The target is peptide-methionine (R)-S-oxide reductase from Bacteroidota.

Target sequence: MKFIAMLLALSSLQMCSQVKQPTNSQKMENSTAKNNPYYSRTDRTKLNVPNTEWKKILSPEVYAIAREADTERPFTGKYNEFDELGEYYCTVCGNHLFRSDSKFSSTCGWPSFFEADKEGVAYHRDSSHGMERIEVVCKRCDSHLGHVFNDGPPPTGMRYCMNSVSLDFVGDSEK

Starting binder: QEEEEEEEYERFMERRQRKFQLIIEYMIEPDQEKENNQNGGNGEKKRQKIEELMEEFKENQKEQQEFEERRERQ

This is the structural model for those sequences.
Amino acid sequence: MKFIAMLLALSSLQMCSQVKQPTNSQKMENSTAKNNPYYSRTDRTKLNVPNTEWKKILSPEVYAIAREADTERPFTGKYNEFDELGEYYCTVCGNHLFRSDSKFSSTCGWPSFFEADKEGVAYHRDSSHGMERIEVVCKRCDSHLGHVFNDGPPPTGMRYCMNSVSLDFVGDSEK
Amino acid sequence: QEEEEEEEYERFMERRQRKFQLIIEYMIEPDQEKENNQNGGNGEKKRQKIEELMEEFKENQKEQQEFEERRERQ
Repeated sequence: MKFIAMLLALSSLQMCSQVKQPTNSQKMENSTAKNNPYYSRTDRTKLNVPNTEWKKILSPEVYAIAREADTERPFTGKYNEFDELGEYYCTVCGNHLFRSDSKFSSTCGWPSFFEADKEGVAYHRDSSHGMERIEVVCKRCDSHLGHVFNDGPPPTGMRYCMNSVSLDFVGDSEK
Repeated sequence: QEEEEEEEYERFMERRQRKFQLIIEYMIEPDQEKENNQNGGNGEKKRQKIEELMEEFKENQKEQQEFEERRERQ
């Protein structure tokens, strides 16, 4: 009658080994790449995606800076004192923007470059705050990157002052 | 003397600022010329002009550094 001889072997202590489910962190990384169908490091074709779509895809922080031209707080960006060798792409669309070779240390509190990819950026006048500045945007998706100034170091004399949030770094060792 | 050097530096910096503005004006202008022109189009001339101005701006940077070094010795 009751021979469900369920030998409860102590706990087979199982469990830990079969949790190969993708973690949230792994899912997040894939979600960023897969939830953004416009992101590409090889396709430079101009995008005409409205901000209402970007708002659904981008995190609030990225959207505020890249699409609403907000500025990250100085000295808080992850690339401010970053010196790894590699390439910088647009966080929003993957377009190539800068090489690590042009990055230099500055005291302004944002990552600085003396040269941009000519096919990666475009420029707009910015007269906010009653001063004329030159905004730098991604040429592919028009996302706000930062500003360019004429007080940079050799060889160009230019200082591209960029928001870390707008940049996506890929190290040379990742190839 | 010293007065002449300050005037030279001011003129130099004014020229440098104008050159930077000119480079930016070329970069800001729309790059919308289609290749419907049989003889090549304005985009090639624009890129060539930008490269020329950038090269001049890099030479100007070296000159600025020499000015700054002299001023720091005083």

All structures here, and the effect of every substitution, are computed predictions rather than measurements.

## Candidate 1

Would you expect Q21E+F57L to loosen this binder's hold on the target? Yes, the predicted hold loosens. The binder gains a negative charge on helix 1 and loses an aromatic ring on helix 2. Neither version can be placed reliably on the target, so contacts cannot explain the loss. The starting sequence remains the working design.

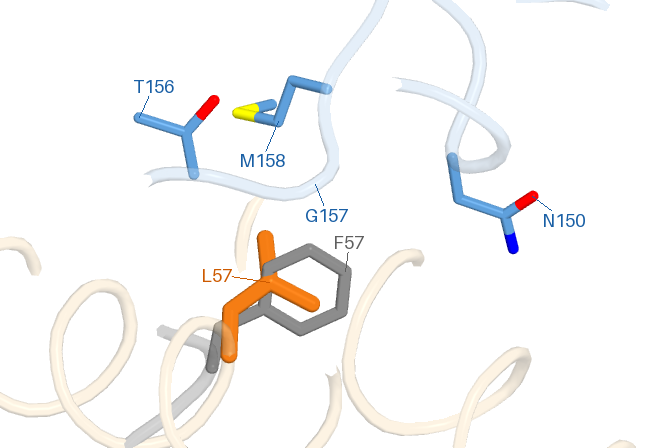
F57L, with the old side chain gray, the new one orange, and target residues Asn150, Thr156, Gly157 and Met158 blue. Only one of the repeated predictions is pictured each time, with dashes for its possible hydrogen bonds; the text follows the consensus of the predictions, so the two can differ.

## Candidate 2

Would I23Y hurt the binder's modelled grip? Yes, it is predicted to weaken binding and is set aside. A bulky phenol replaces a branched aliphatic side chain on helix 1, but with the binding geometry still uncertain, the cause is unknown.

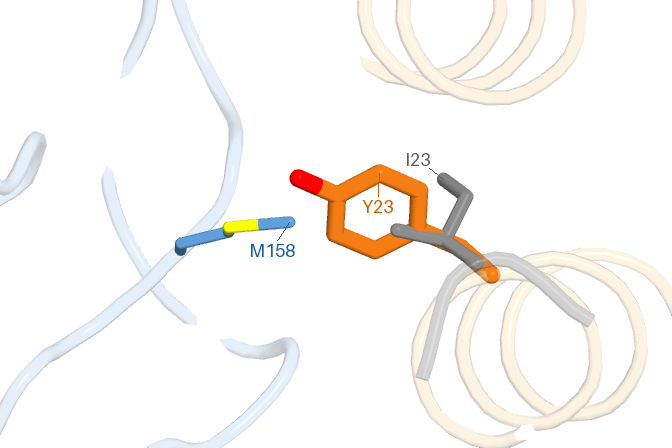
I23Y beside the target's Met158.

## Candidate 3

What would you expect from Y9F? Expect roughly unchanged binding. Removing this hydroxyl from helix 1 leaves the binder's placement unresolved, and the working design keeps Tyr9.

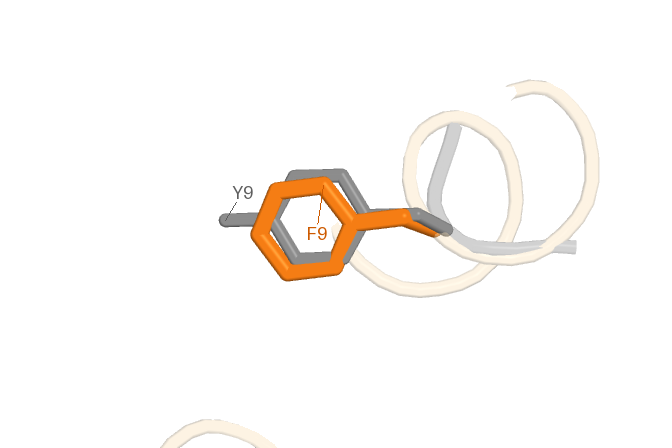
Y9F, with the old binder laid onto the new pose and no target residue close enough to draw.

## Candidate 4

In what direction, if any, would I23M move predicted binding? It stays about where it was. Methionine keeps this helix 1 site hydrophobic while adding flexibility, but no dependable binding mode emerges. The binder retains Ile23.

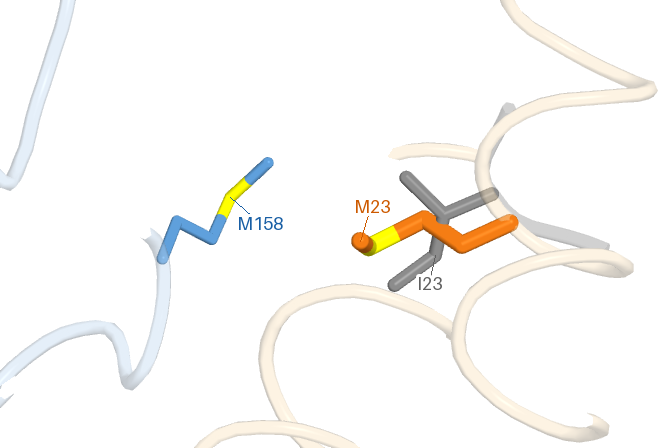
I23M beside the target's Met158.

## Candidate 5

How should F57Y rank against the working design? About level in predicted binding, so it is not adopted. Tyrosine preserves the ring on helix 2 and adds a hydroxyl, without settling where the binder sits.

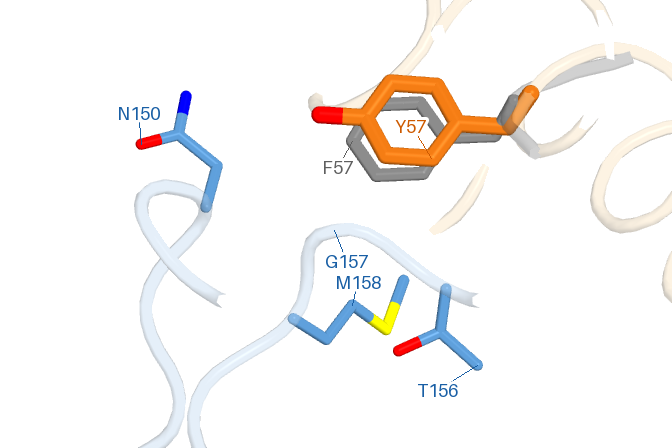
F57Y with the target's Asn150, Thr156, Gly157 and Met158.

## Candidate 6

Would you expect Q61I to loosen the hold? No, the predicted hold tightens. The binder now has a credible position on the target, with Ile61 of helix 2 resting against the target's loop residues Pro154 and Gly157. A nonpolar side chain plausibly suits the proline ring, though shedding glutamine's length could also matter. This becomes the working design.

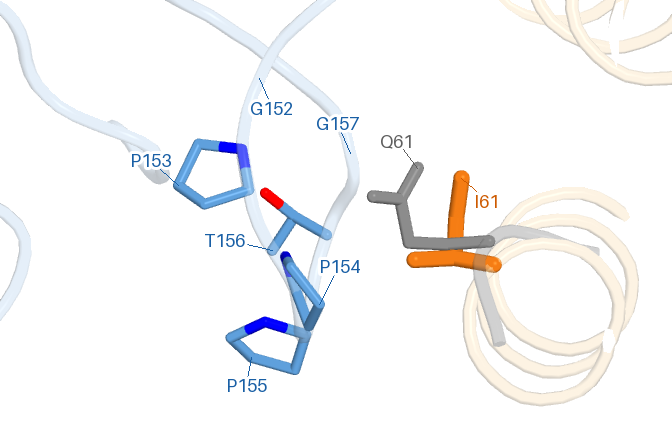
Q61I along the target's residues Gly152 to Gly157.

## Candidate 7

Would R16N hurt the modelled grip? Yes, binding is predicted to weaken. Arg16, on the binder's helix 1, hydrogen-bonds to the target backbone at Asn150, Gly152 and Gly157. Asparagine probably lacks the reach and the array of donors to span that loop, and the binder's placement becomes uncertain. Arg16 stays.

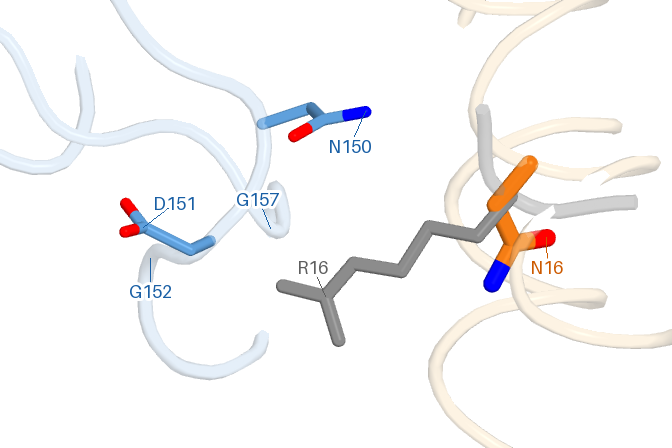
R16N with the target's Asn150, Asp151, Gly152 and Gly157.

## Candidate 8

What would you expect if Q17L+E25W were applied? Expect much weaker binding. On the working design's helix 1, Gln17 hydrogen-bonds to the target's Asn150, and Glu25 forms a salt bridge with the target's Arg125. Leucine cannot supply that hydrogen bond, nor tryptophan that charge, and the candidate no longer docks convincingly. Either substitution could be responsible, and neither is kept.

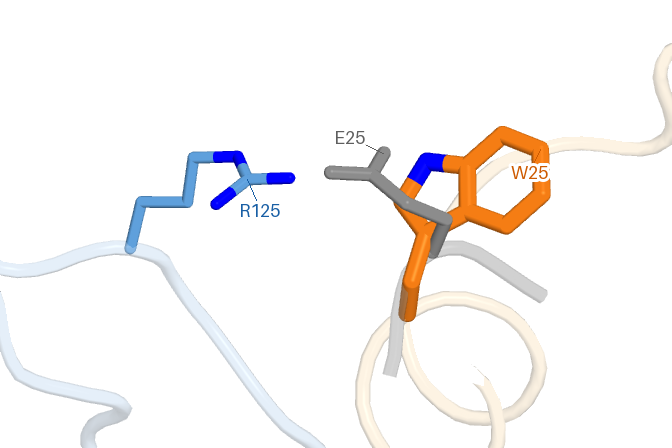
E25W near the target's Arg125, with the variant laid onto the earlier design's pose.

## Candidate 9

Which way, if any, would E5Y+E6L+I61N move predicted binding? Upward. Binder positions 5 and 6, early in helix 1, make no lasting target contact before or after. On helix 2, Asn61 only grazes the target's Thr156 and Gly157, giving up isoleucine's packing.

Elsewhere, however, the binder's Arg16 and Phe57 gain packing against the target's Asn150, and its Ile23 meets the target's Met158. The helices may be seating differently, though no single substitution can take the credit. All three carry forward.

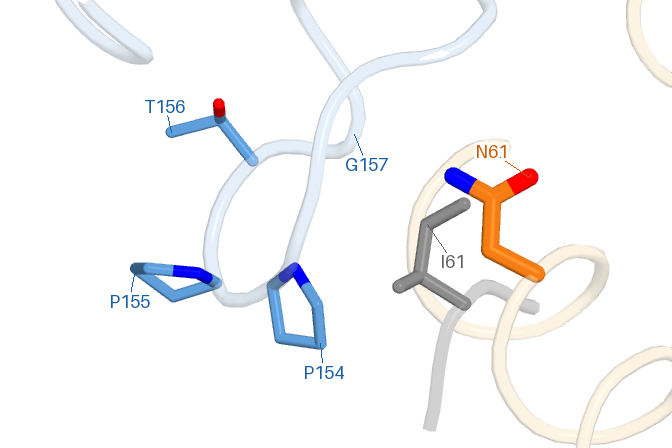
I61N with the target's Pro154, Pro155, Thr156 and Gly157.

## Candidate 10

Where should M27L+K34E rank in predicted binding? Above the working design, which it replaces. Both sites lie on helix 1. The binder's Leu27 leans on Tyr123 in a target strand, as methionine did. Its Glu34 lightly contacts the target's Lys139, whereas lysine had no consistent partner. Charge attraction is a reasonable explanation, but leucine's fit could contribute too.

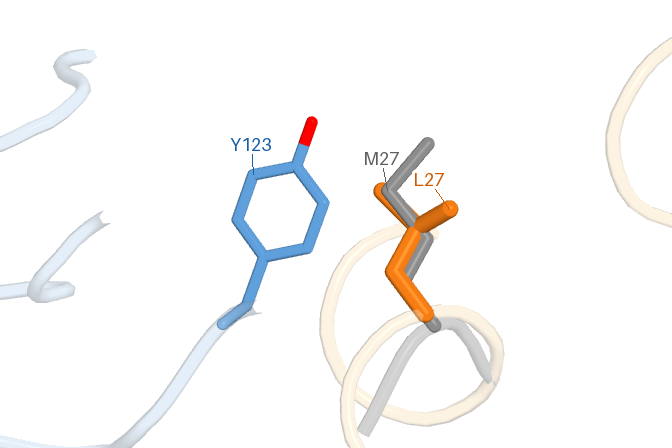
M27L beside the target's Tyr123.

## Candidate 11

Would you expect Q21E+L27M to loosen the hold? Yes, it loosens in the prediction. On helix 1, binder position 21 trades a hydrogen bond to the target's Arg125 for a salt bridge, while position 27 still lies against the target's Tyr123. These contacts do not explain the decline, but they show that a new salt bridge is no guarantee of improvement. Both substitutions are dropped.

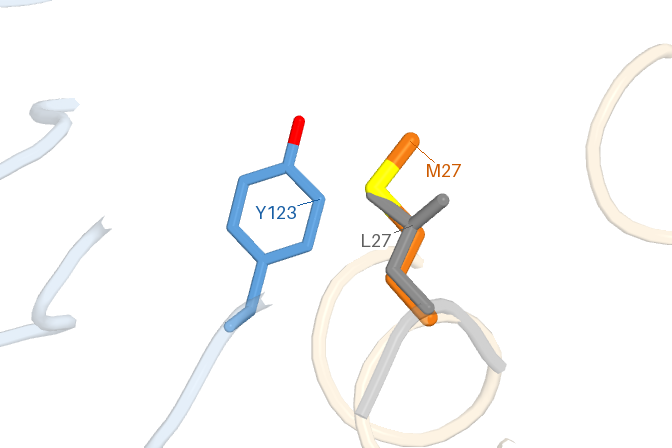
L27M beside the target's Tyr123.

## Candidate 12

Would R47Y+F57I+K58R hurt the modelled grip? Yes, predicted binding weakens greatly. On the working design's helix 2, Arg47 merely brushes the target's Glu119, but Phe57 nestles among the target's Asn150, Thr156, Gly157 and Met158, and Lys58 lies along the target's Pro155 and Thr156. With all three replaced, no reliable arrangement remains. Disturbed loop packing is a plausible cause, and the candidate is discarded.

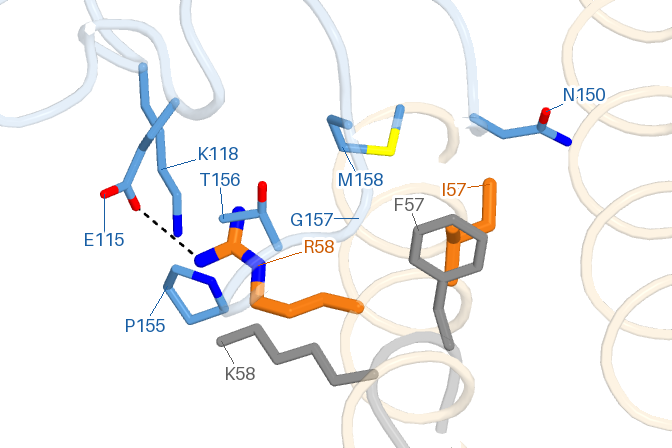
F57I+K58R with target residues including Asn150, Pro155, Thr156 and Met158.

## Candidate 13

What would you expect from K58R alone? Expect far weaker binding. This substitution is enough to unsettle the binder's placement, so the previous candidate says little about its other two changes. Arginine keeps the positive charge, suggesting that lysine's slimmer shape matters against the target's Pro155 and Thr156. The binder keeps Lys58.

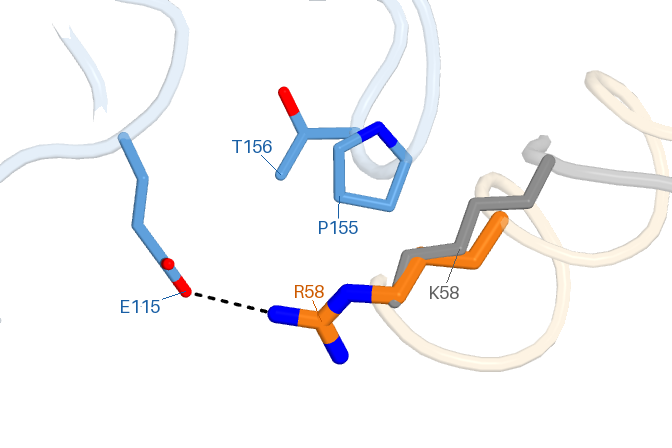
K58R with the target's Glu115, Pro155 and Thr156.

## Candidate 14

In what direction, if any, would P30L move predicted binding? Sharply upward. Neither side chain has a sustained contact with the target, but the binder's neighbouring Asp31 gains a salt bridge to the target's Lys139. Proline lacks the backbone amide hydrogen that a regular helix needs, so leucine may steady this part of helix 1 and position the aspartate. Leu30 joins the working design.

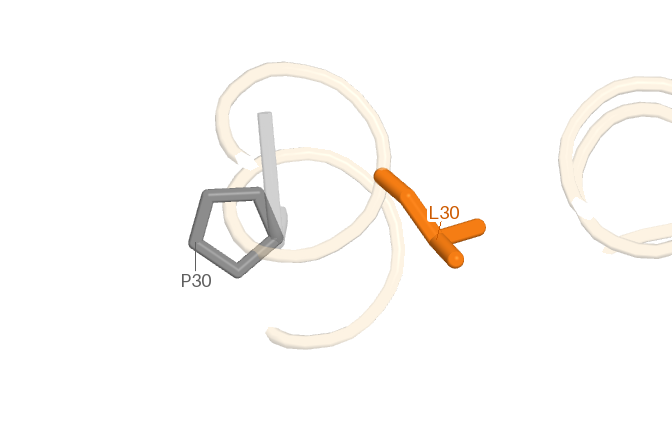
P30L, with no target residue close enough to draw.

## Candidate 15

How should Y9F+Q65R rank against the working design? Far below it in predicted binding, so it is rejected. Binder position 9 still has no steady partner, and position 65 on helix 2 skims the target's Pro154 either way.

The binder's Asn61 gains hydrogen bonds to the target backbone at Pro155 and Thr156, while its Arg16 loses packing with the target's Asn150 and backbone bonds to Gly152 and Gly157. This suggests a shift along the loop. Y9F was neutral earlier, which casts suspicion on Q65R, but that was in a different sequence with no settled placement.

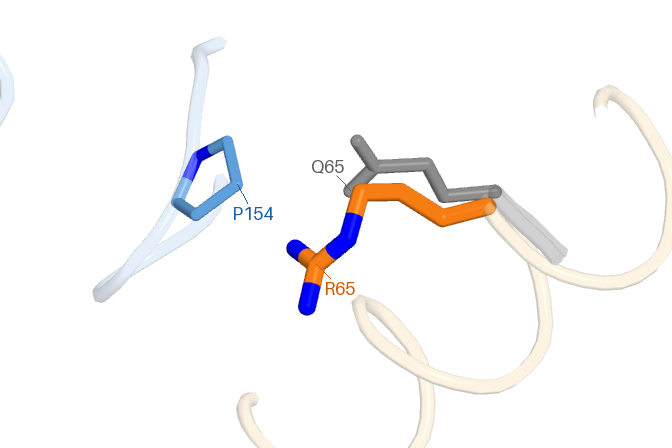
Q65R beside the target's Pro154.

## Candidate 16

Would you expect M13E to loosen the hold? No, the predicted hold is essentially unchanged, and Met13 stays. This helix 1 site makes no persistent target contact with either residue. The binder's Arg16 again loses its bonds to the target's Gly152 and Gly157, so that loss alone probably does not explain the previous candidate's fall.

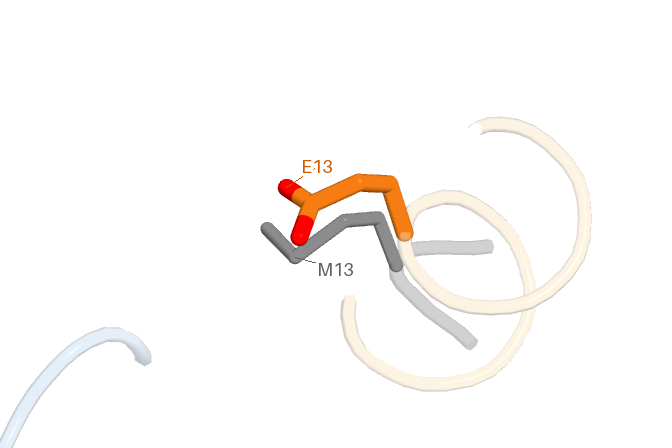
M13E, with no target residue near enough to show.

## Candidate 17

Would E25F+K58D+N61F hurt the modelled grip? Yes, predicted binding weakens severely. Binder position 25 remains at the fringe of the target's Arg125. On helix 2, Asp58 keeps contact with the target's Pro155 but not Thr156, and Phe61 settles against the target's Pro154.

Elsewhere, the binder's Ile23 and Met54 both lose their packing with the target's Met158, and its Arg16 loses the bond to the target's Gly157. Those losses may outweigh the new contact, though the substitutions cannot be judged separately. None is kept.

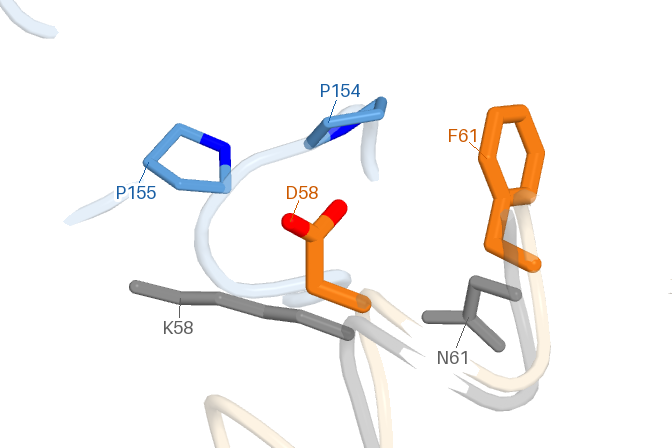
K58D+N61F with the target's Pro154 and Pro155, the old binder laid onto the new pose.

## What the target wants

The best design is candidate 14, which carries E5Y+E6L+M27L+P30L+K34E+Q61N and is predicted to bind far better than the start.

Final binder: QEEEYLEEYERFMERRQRKFQLIIEYLIELDQEEENNQNGGNGEKKRQKIEELMEEFKENNKEQQEFEERRERQ

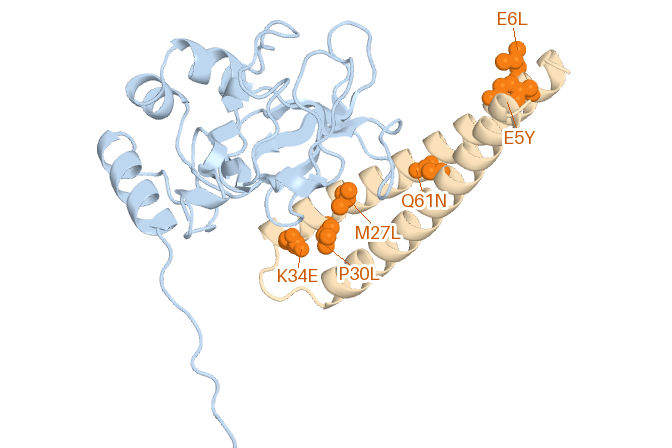
The final complex, with the target pale blue, the binder pale orange, and side chains that differ from the start as orange spheres.

The predictions favor a hydrophobic face spanning both helices. The binder's aromatic Phe20 sits among the target's Ile134, Val148, Phe149, Asn150 and Met158. Its aliphatic Ile24, Leu27 and Ile28 cover the target's Tyr123, while its Ile23, Met54 and Phe57 gather around the target's Met158. Binder positions 20, 24, 28 and 54 are never varied, so their roles rest on modelled contacts alone.

Around that face, the predictions favor matched polar groups. The binder's long Arg16 reaches the target's loop backbone, and the amides of its Gln17 and Gln21 bond to the target's Asn150 and Arg125, respectively. The binder's acidic Asp31 and Glu34 pair with the target's Lys139, and its Glu35 with the target's Lys46, despite the like charge of the target's Asp142 nearby.

Beside the target's proline-rich loop, the predictions favor lysine at binder position 58 and accommodate isoleucine or asparagine at 61. They argue against arginine at 58, shortening Arg16 to asparagine, and making positions 17 and 25 hydrophobic together. They also disfavor proline at 30, where a residue with no steady target contact of its own can still shape the interface.